# A nanobody against a RelE/ParE family toxin

The target is a bacterial toxin of the type II toxin-antitoxin RelE/ParE family: MYKITFSKNADKVLRRMPRNLALKIAKKIKELANDPHGMRNVKRLTNHPGYRFRVGDWRIVYTVNDNEFFVHVINVKTRGEVYK

The starting binder is a nanobody (VHH): EVQLVESGGGLVQAGGFLRLSCELRGSISGRPAMAWFRQAPGKEREFVAGMWYDETYAEFVKGRFTISRDNAKSTVYLQMSSLKPEDTAIYFCARMDYLSDLSRPEEYTYWGRGTQVTVSS

A model of the two together, with the target as the first chain:
Amino acid sequence: MYKITFSKNADKVLRRMPRNLALKIAKKIKELANDPHGMRNVKRLTNHPGYRFRVGDWRIVYTVNDNEFFVHVINVKTRGEVYK
Amino acid sequence: EVQLVESGGGLVQAGGFLRLSCELRGSISGRPAMAWFRQAPGKEREFVAGMWYDETYAEFVKGRFTISRDNAKSTVYLQMSSLKPEDTAIYFCARMDYLSDLSRPEEYTYWGRGTQVTVSS
């Protein structure tokens, strides 16, 4: 199982969302950590060394370090949010 | 500084109930994974139950214990029912800095001093 870390922003967003949604996302993050390269509904980010997967209207942006076996969750945001 | 303070242990008859509490004191940020472990005399510390956003239980629990969290009180609970003499142990609360395998004690950074649970026949 890969170790999972969260950016400050991603952690804040997860803590504030409704419990049932947070549970769905947490389950998917655990699945990701068990097999980061076996996930479906994942897209590689353009001009970024990371990936994203979807849960409903939400996007989870993350990176994978296969040398040190960790996943870093960068952002958790809704569809349609456009940020630099 | 982070402190974990367990309470609620005691002496109970087999088949009885106990509710253990673990108060998290100090700077609390994020939603850390929290767990209960237990250690009987002469045995290794073993995983009982853990919680992040979801719950994980050791197989020997078999629905007898329930872990829960009250964020307003910064407290994690272990509701124990159908207690057996083999449940006799010191019960420890633990917290990890990173999400990892909840069942592995070496992944936890902070530990309480423990609370004694004794189940008589």
């Amino acid at each position: 199982m890969y170790k999972i870390t969260f950016s400050k922003n991603a952690d804040k967003v997860l803590r504030r969302m409704p419990r049932n949604l947070a549970l769905k996302i947490a389950k998917k993050i655990k699945e990701l950590a068990n097999d980061p390269h076996g996930m479906r509904n994942v897209k590689r980010l353009t001009n970024h060394p990371g990936y994203r997967f979807r849960v409903g209207d939400w996007r989870i942006v993350y990176t994978v370090n296969d040398n040190e076996f960790f996943v870093h969750v960068i952002n958790v945001k809704t569809r349609g949010e456009v940020y630099k | 500084e982070v402190q974990l303070v367990e309470s609620g242990g005691g002496l109970v008859q087999a088949g009885g109930f106990l509710r253990l509490s673990c108060e998290l004191r100090g700077s609390i940020s994020g939603r850390p994974a929290m767990a209960w472990f237990r250690q009987a005399p002469g045995k290794e510390r073993e995983f009982v139950a853990g919680m992040w956003y979801d719950e994980t239980y050791a197989e020997f629990v078999k629905g007898r214990f329930t872990i829960s969290r009250d964020n307003a009180k910064s407290t994690v609970y272990l509701q124990m029912s159908s207690l057996k003499p083999e449940d006799t142990a010191i019960y420890f609360c633990a917290r990890m800095d990173y999400l990892s395998d909840l069942s592995r004690p070496e992944e936890y950074t902070y530990w309480g001093r423990g609370t004694q649970v004794t189940v008589s026949s």

The site spans the target's N-terminal Met1 and Tyr2, a strand from Lys3 to Phe6, and a helical surface carrying Asp11, Leu14, Arg15, Ala22, Leu23, Ala26, Lys27 and Lys30. Numbering is sequential along each chain, not by an antibody scheme. All structures and outcomes here are computed rather than measured. Each design is built on and compared with the best so far, the incumbent.

## The aromatic residues of CDR2 and CDR3

The first replacement is Y98F, in CDR3, where tyrosine rests against target Lys3 and Thr5. The binder with Y98F is a weaker predicted hit than the starting design. It has no reliable placement on the target. Only a hydroxyl is removed, which suggests that polarity matters beside these polar strand residues.

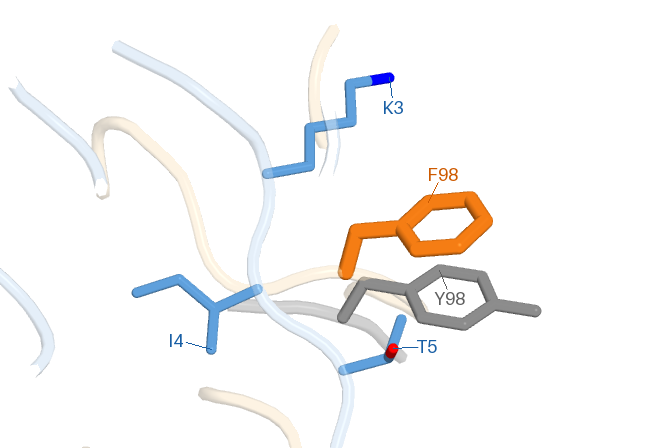
Y98F beside target Lys3, Ile4 and Thr5, with the old side chain gray, the new one orange and target residues blue. Each close-up shows one of several predicted models, with close polar atoms joined by dashes; the discussion ignores those that don't recur across predictions.

W52I replaces the CDR2 tryptophan lying against target Phe6, Ala26, Ile29 and Lys30. This variant behaves as a compromised binder in the prediction, and its position is uncertain. Isoleucine is hydrophobic too, but probably too small to span strand and helix as the indole does.

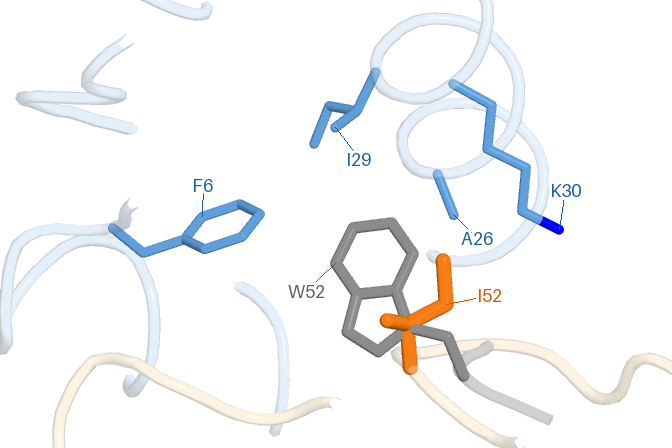
W52I with target Phe6, Ala26, Ile29 and Lys30.

Y98L+S100T+D101F alters CDR3, where Tyr98 meets target Lys3 and Thr5, and Ser100 and Asp101 graze target Met1. Our model estimates that the combination diminishes binding. No trustworthy pose emerges. Position 98 again loses its hydroxyl, but any of the three replacements could contribute.

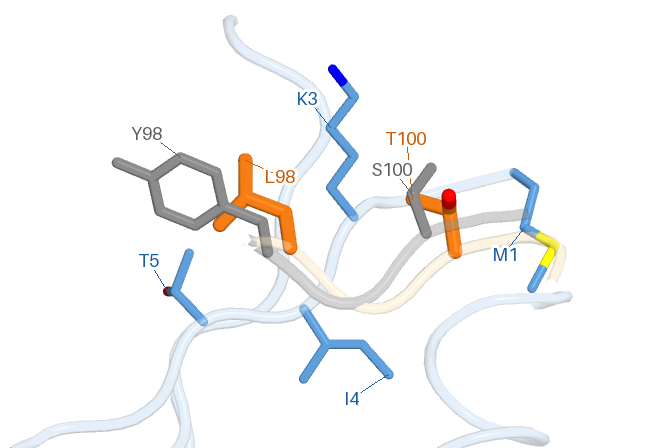
Y98L and S100T with target Met1, Lys3, Ile4 and Thr5.

Y53Q removes the CDR2 ring that covers target Leu14, Ala22 and Ala26. Predicted binding goes down, and the binder's placement becomes doubtful. Flexible, polar glutamine is probably a poor cover for this nonpolar patch.

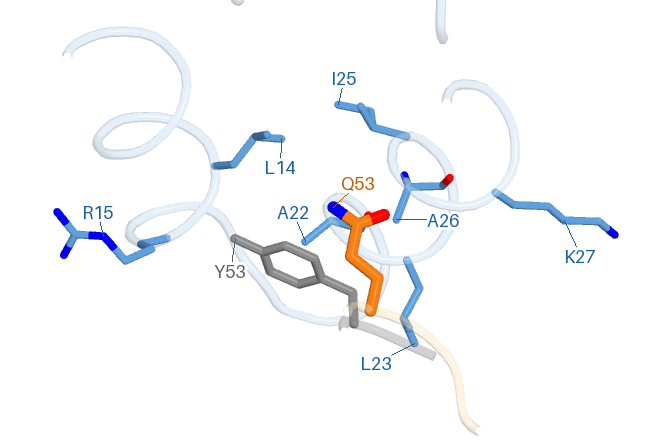
Y53Q laid onto the earlier design's pose, near target Leu14, Ala22 and Ala26.

## The strand edge and the helical face

In I28L+Y98T+L99I, CDR1's Ile28 has no lasting target contact, Tyr98 touches target Lys3 and Thr5, and Leu99 both leans on target Ile4 and hydrogen-bonds to it, backbone to backbone. This binder is a stronger predicted hit and becomes the incumbent. Leu28 makes no lasting contact either, Thr98 touches only Lys3, and Ile99 keeps both interactions with Ile4. Binder Trp52 loses target Ile29. Threonine and isoleucine are β-branched and may favor an extended backbone along the strand, but no one replacement can be credited.

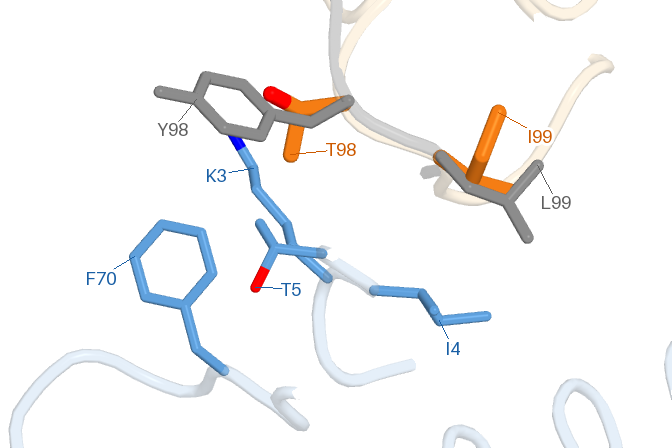
L99I and Y98T with target Lys3, Ile4, Thr5 and Phe70.

Y53V+D54E+T98I changes the ring now over target Ala22 and Ala26, the CDR2 aspartate salt-bridged to target Lys30, and the threonine against target Lys3. The variant is modelled as a compromised binder, without a dependable pose. A lost ring, a longer acid or a missing hydroxyl could each be responsible.

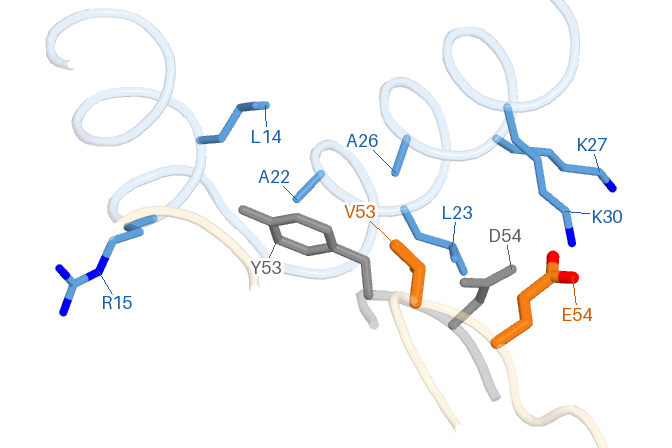
Y53V and D54E near target Leu14, Ala22, Ala26 and Lys30.

D54G by itself removes the side chain paired with target Lys30. Our model estimates diminished binding and cannot place the binder with confidence. Glycine has no charge to offer the lysine and may also loosen the loop.

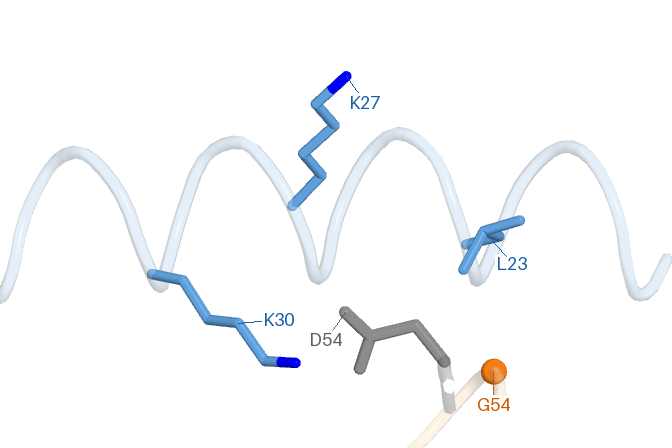
D54G with target Leu23, Lys27 and Lys30.

T98E puts an acid where threonine touches target Lys3. Predicted binding falls, and the pose is unresolved. Opposite charges might be expected to attract, but evidently that is not enough here. A neutral hydroxyl-bearing residue seems to suit the position better.

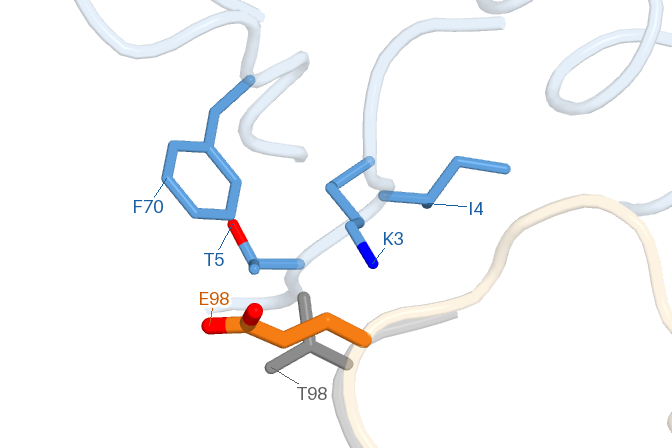
T98E with target Lys3, Ile4, Thr5 and Phe70.

Y53H offers a different ring to target Ala22 and Ala26. The binder with Y53H is a far weaker predicted hit than the incumbent and has no convincing pose. Histidine is smaller and more polar than tyrosine, so aromatic character alone appears insufficient.

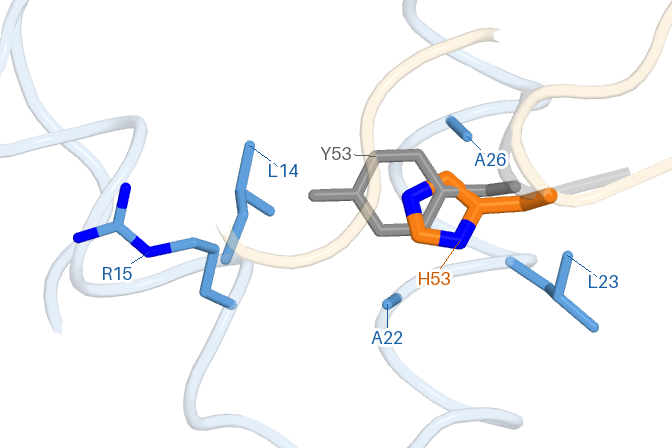
Y53H near target Leu14, Arg15, Ala22 and Ala26.

I99L restores leucine where isoleucine packs and pairs with target Ile4. In the prediction, this variant is about equivalent to the incumbent, which stays. Both Ile4 interactions survive, while binder Tyr53 gains a hydrogen bond to the backbone of target Arg15 and binder Asp54 settles against target Lys30. Either aliphatic isomer seems to fit, so the earlier gain probably owes more to Y98T or I28L.

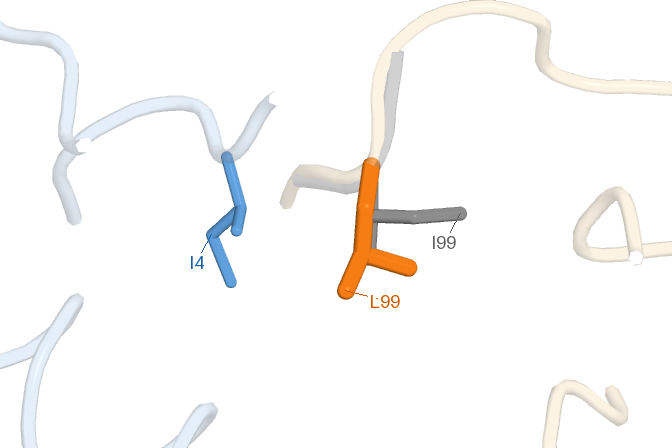
I99L with target Ile4.

## CDR1 and the neighboring loops

R31Y replaces a CDR1 arginine that only brushes target Asp11 and Arg15 in the incumbent. Our model estimates that R31Y boosts binding, and it is carried forward. Tyr31 lies against Arg15, binder Tyr53 hydrogen-bonds to that arginine's backbone, and binder Asp54 contacts target Lys27 and Lys30. The likely benefit is that a neutral ring can rest on arginine without the repulsion of a second positive charge.

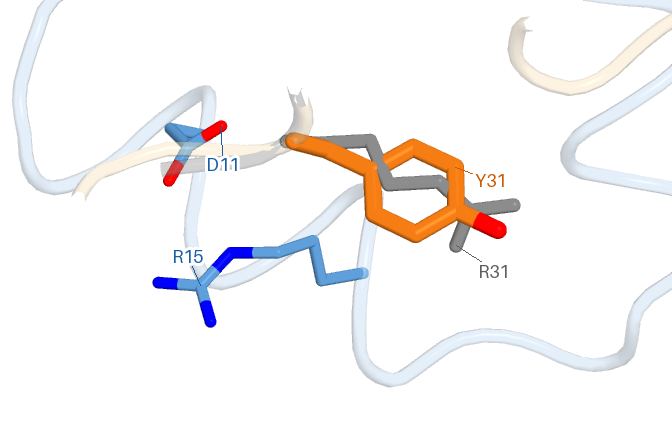
R31Y with target Asp11 and Arg15.

Y53F+D54N+I99L involves three contact residues. Tyr53 covers target Leu14, Arg15, Ala22 and Ala26 and bonds to the Arg15 backbone, Asp54 touches target Lys27 and pairs with Lys30, and Ile99 holds target Ile4. Predicted binding drops sharply, leaving no credible pose. Since I99L alone is tolerated, suspicion falls on the lost hydroxyl, the lost charge or both.

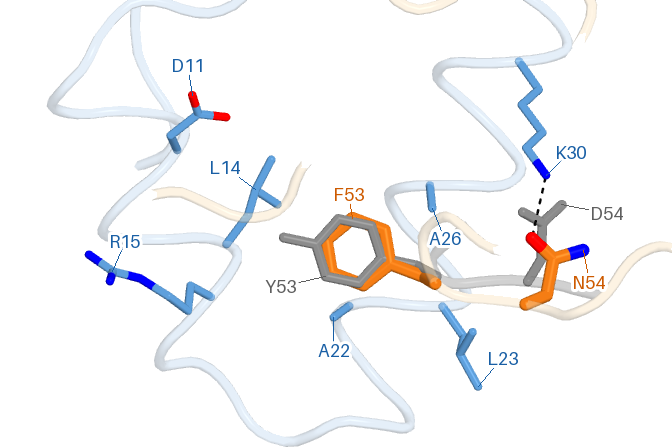
Y53F and D54N near target Leu14, Arg15, Ala22, Ala26 and Lys30.

I99Y+D101N+L102F changes CDR3's contact with target Ile4, along with Asp101 and Leu102, which skim target Met1 and Lys30 respectively. This binder is a much weaker predicted hit, and its placement is unreliable. A bulky ring at 99 could disturb the backbone pairing, although the other replacements may share the blame.

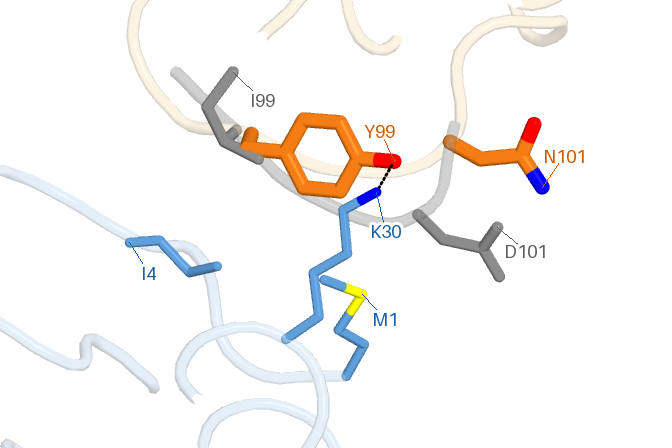
I99Y and D101N with target Met1, Ile4 and Lys30.

D101W alone replaces the aspartate that hardly reaches target Met1. The variant is modelled as a severely compromised binder with no settled pose. So faint a contact does not explain the loss. The aspartate may support the loop's shape, or tryptophan may not fit.

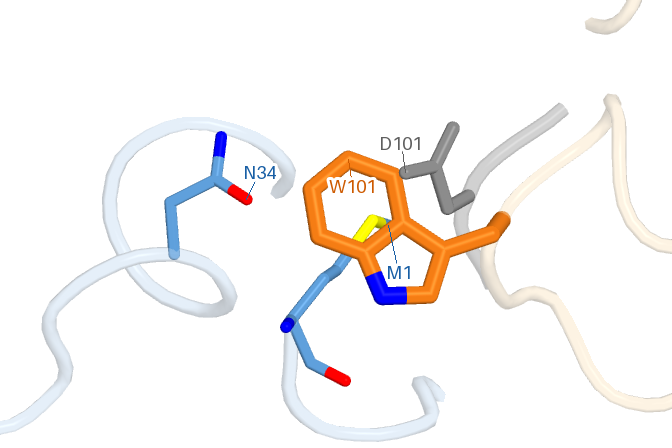
D101W with target Met1 and Asn34.

G30V+Y53Q+I99K alters all three loops: Gly30 grazes target Asp11 and Arg15, Tyr53 covers the target's helical patch, and Ile99 sits on target Ile4. Our model estimates greatly diminished binding and offers no firm placement. Y53Q is already unfavorable alone, and lysine puts a charge against a hydrophobic partner, so little can be concluded about valine.

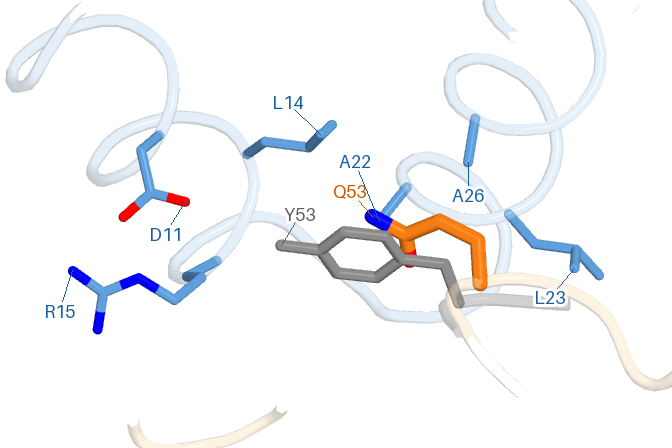
Y53Q laid onto the earlier design's pose, near target Leu14, Arg15, Ala22 and Ala26.

G30P replaces that same glycine at the fringe of target Asp11 and Arg15. Predicted binding goes up, and this design becomes the incumbent. Pro30 makes only a faint contact with Asp11, but binder Tyr31 gains a backbone hydrogen bond to that aspartate. Proline probably restrains CDR1 in a shape that presents the neighboring backbone.

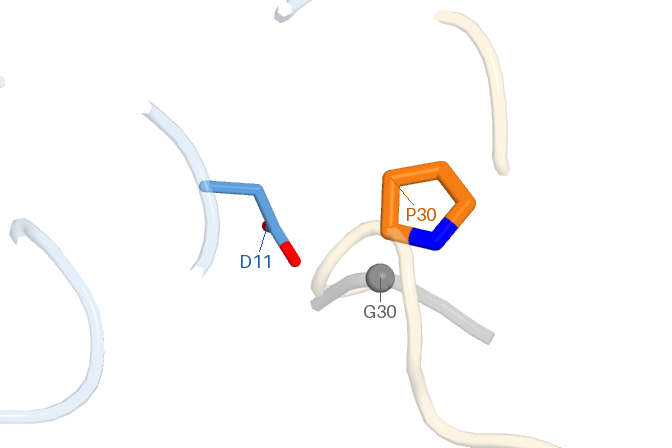
G30P with target Asp11.

## Around target Lys3 and Asp11

S100R replaces a CDR3 serine in slight contact with target Met1 and Lys3. The binder with S100R is a far weaker predicted hit than the incumbent. Arg100 presses against Lys3, and binder Glu107 loses its salt bridge to that lysine. Although binder Trp52 picks up target Ile4, the repulsion and the broken ion pair probably outweigh it.

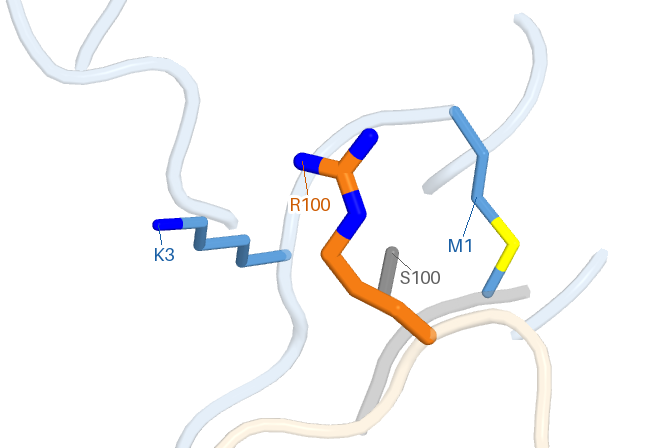
S100R with target Met1 and Lys3.

S100T makes a smaller change to the same serine beside target Met1 and Lys3. This variant is predicted to be roughly equivalent to the incumbent and is not adopted. Thr100 hydrogen-bonds to the Met1 backbone and touches Lys3. A small neutral residue appears to fit, though the added contacts bring no clear advantage.

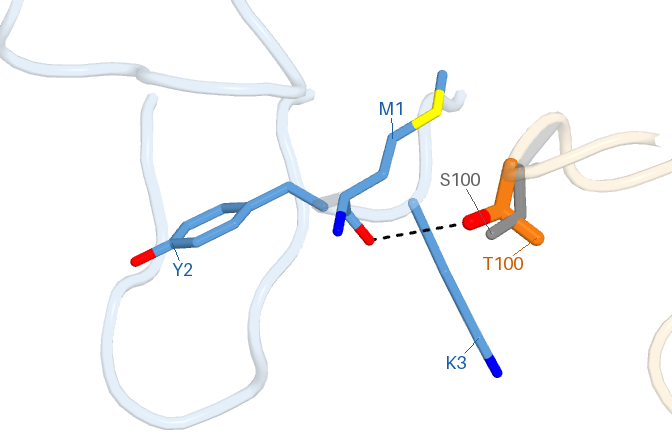
S100T with target Met1, Tyr2 and Lys3.

S29N+P30H+T98I replaces the CDR1 serine hydrogen-bonded to target Asp11, the proline grazing it, and the threonine against target Lys3. Our model estimates that the combination diminishes binding. Asn29 only brushes target Asp11 and Arg15, His30 stays at the edge of Asp11, and Ile98 still touches Lys3. Binder Tyr53 no longer packs against Arg15. The lost serine bond, a looser loop and the missing hydroxyl at 98 are all plausible causes.

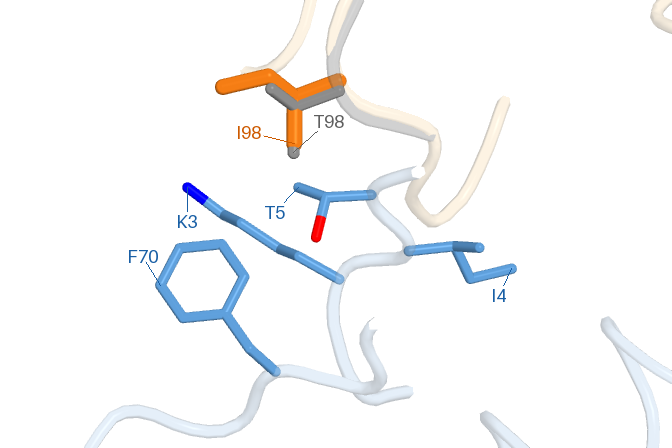
T98I with target Lys3, Ile4, Thr5 and Phe70.

## The complex as a whole

The best design carries I28L+G30P+R31Y+Y98T+L99I: EVQLVESGGGLVQAGGFLRLSCELRGSLSPYPAMAWFRQAPGKEREFVAGMWYDETYAEFVKGRFTISRDNAKSTVYLQMSSLKPEDTAIYFCARMDTISDLSRPEEYTYWGRGTQVTVSS

Its predicted binding is far better than that of the starting design, although the modelled interface is only moderately confident.

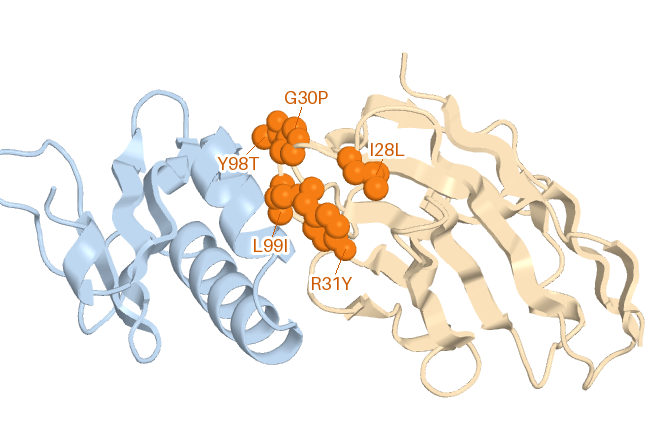
The whole final complex, with the target pale blue, the binder pale orange and side chains that differ from the start as orange spheres.

## What this target wants

On the helical face, the predictions favor keeping CDR2 intact. Binder Trp52 provides a broad ring across target Phe6, Ala26 and Lys30. Tyr53 covers target Leu14, Ala22 and Ala26 and hydrogen-bonds to the Arg15 backbone, while Asp54 supplies the negative charge for Lys30.

In CDR1, they favor a neutral aromatic residue at 31 against target Arg15 and proline at 30, with Ser29 and the Tyr31 backbone bonding to target Asp11.

Along the strand, they favor a neutral hydroxyl-bearing residue at binder position 98, threonine in the best design. Position 99 takes isoleucine or leucine, paired with the backbone of target Ile4. Position 100 takes serine or threonine, and binder Glu107 forms a salt bridge with target Lys3.

The predictions argue against smaller side chains at binder positions 52 to 54, phenylalanine or glutamate at 98, tryptophan at 101, and positive charge facing target Lys3 or Arg15.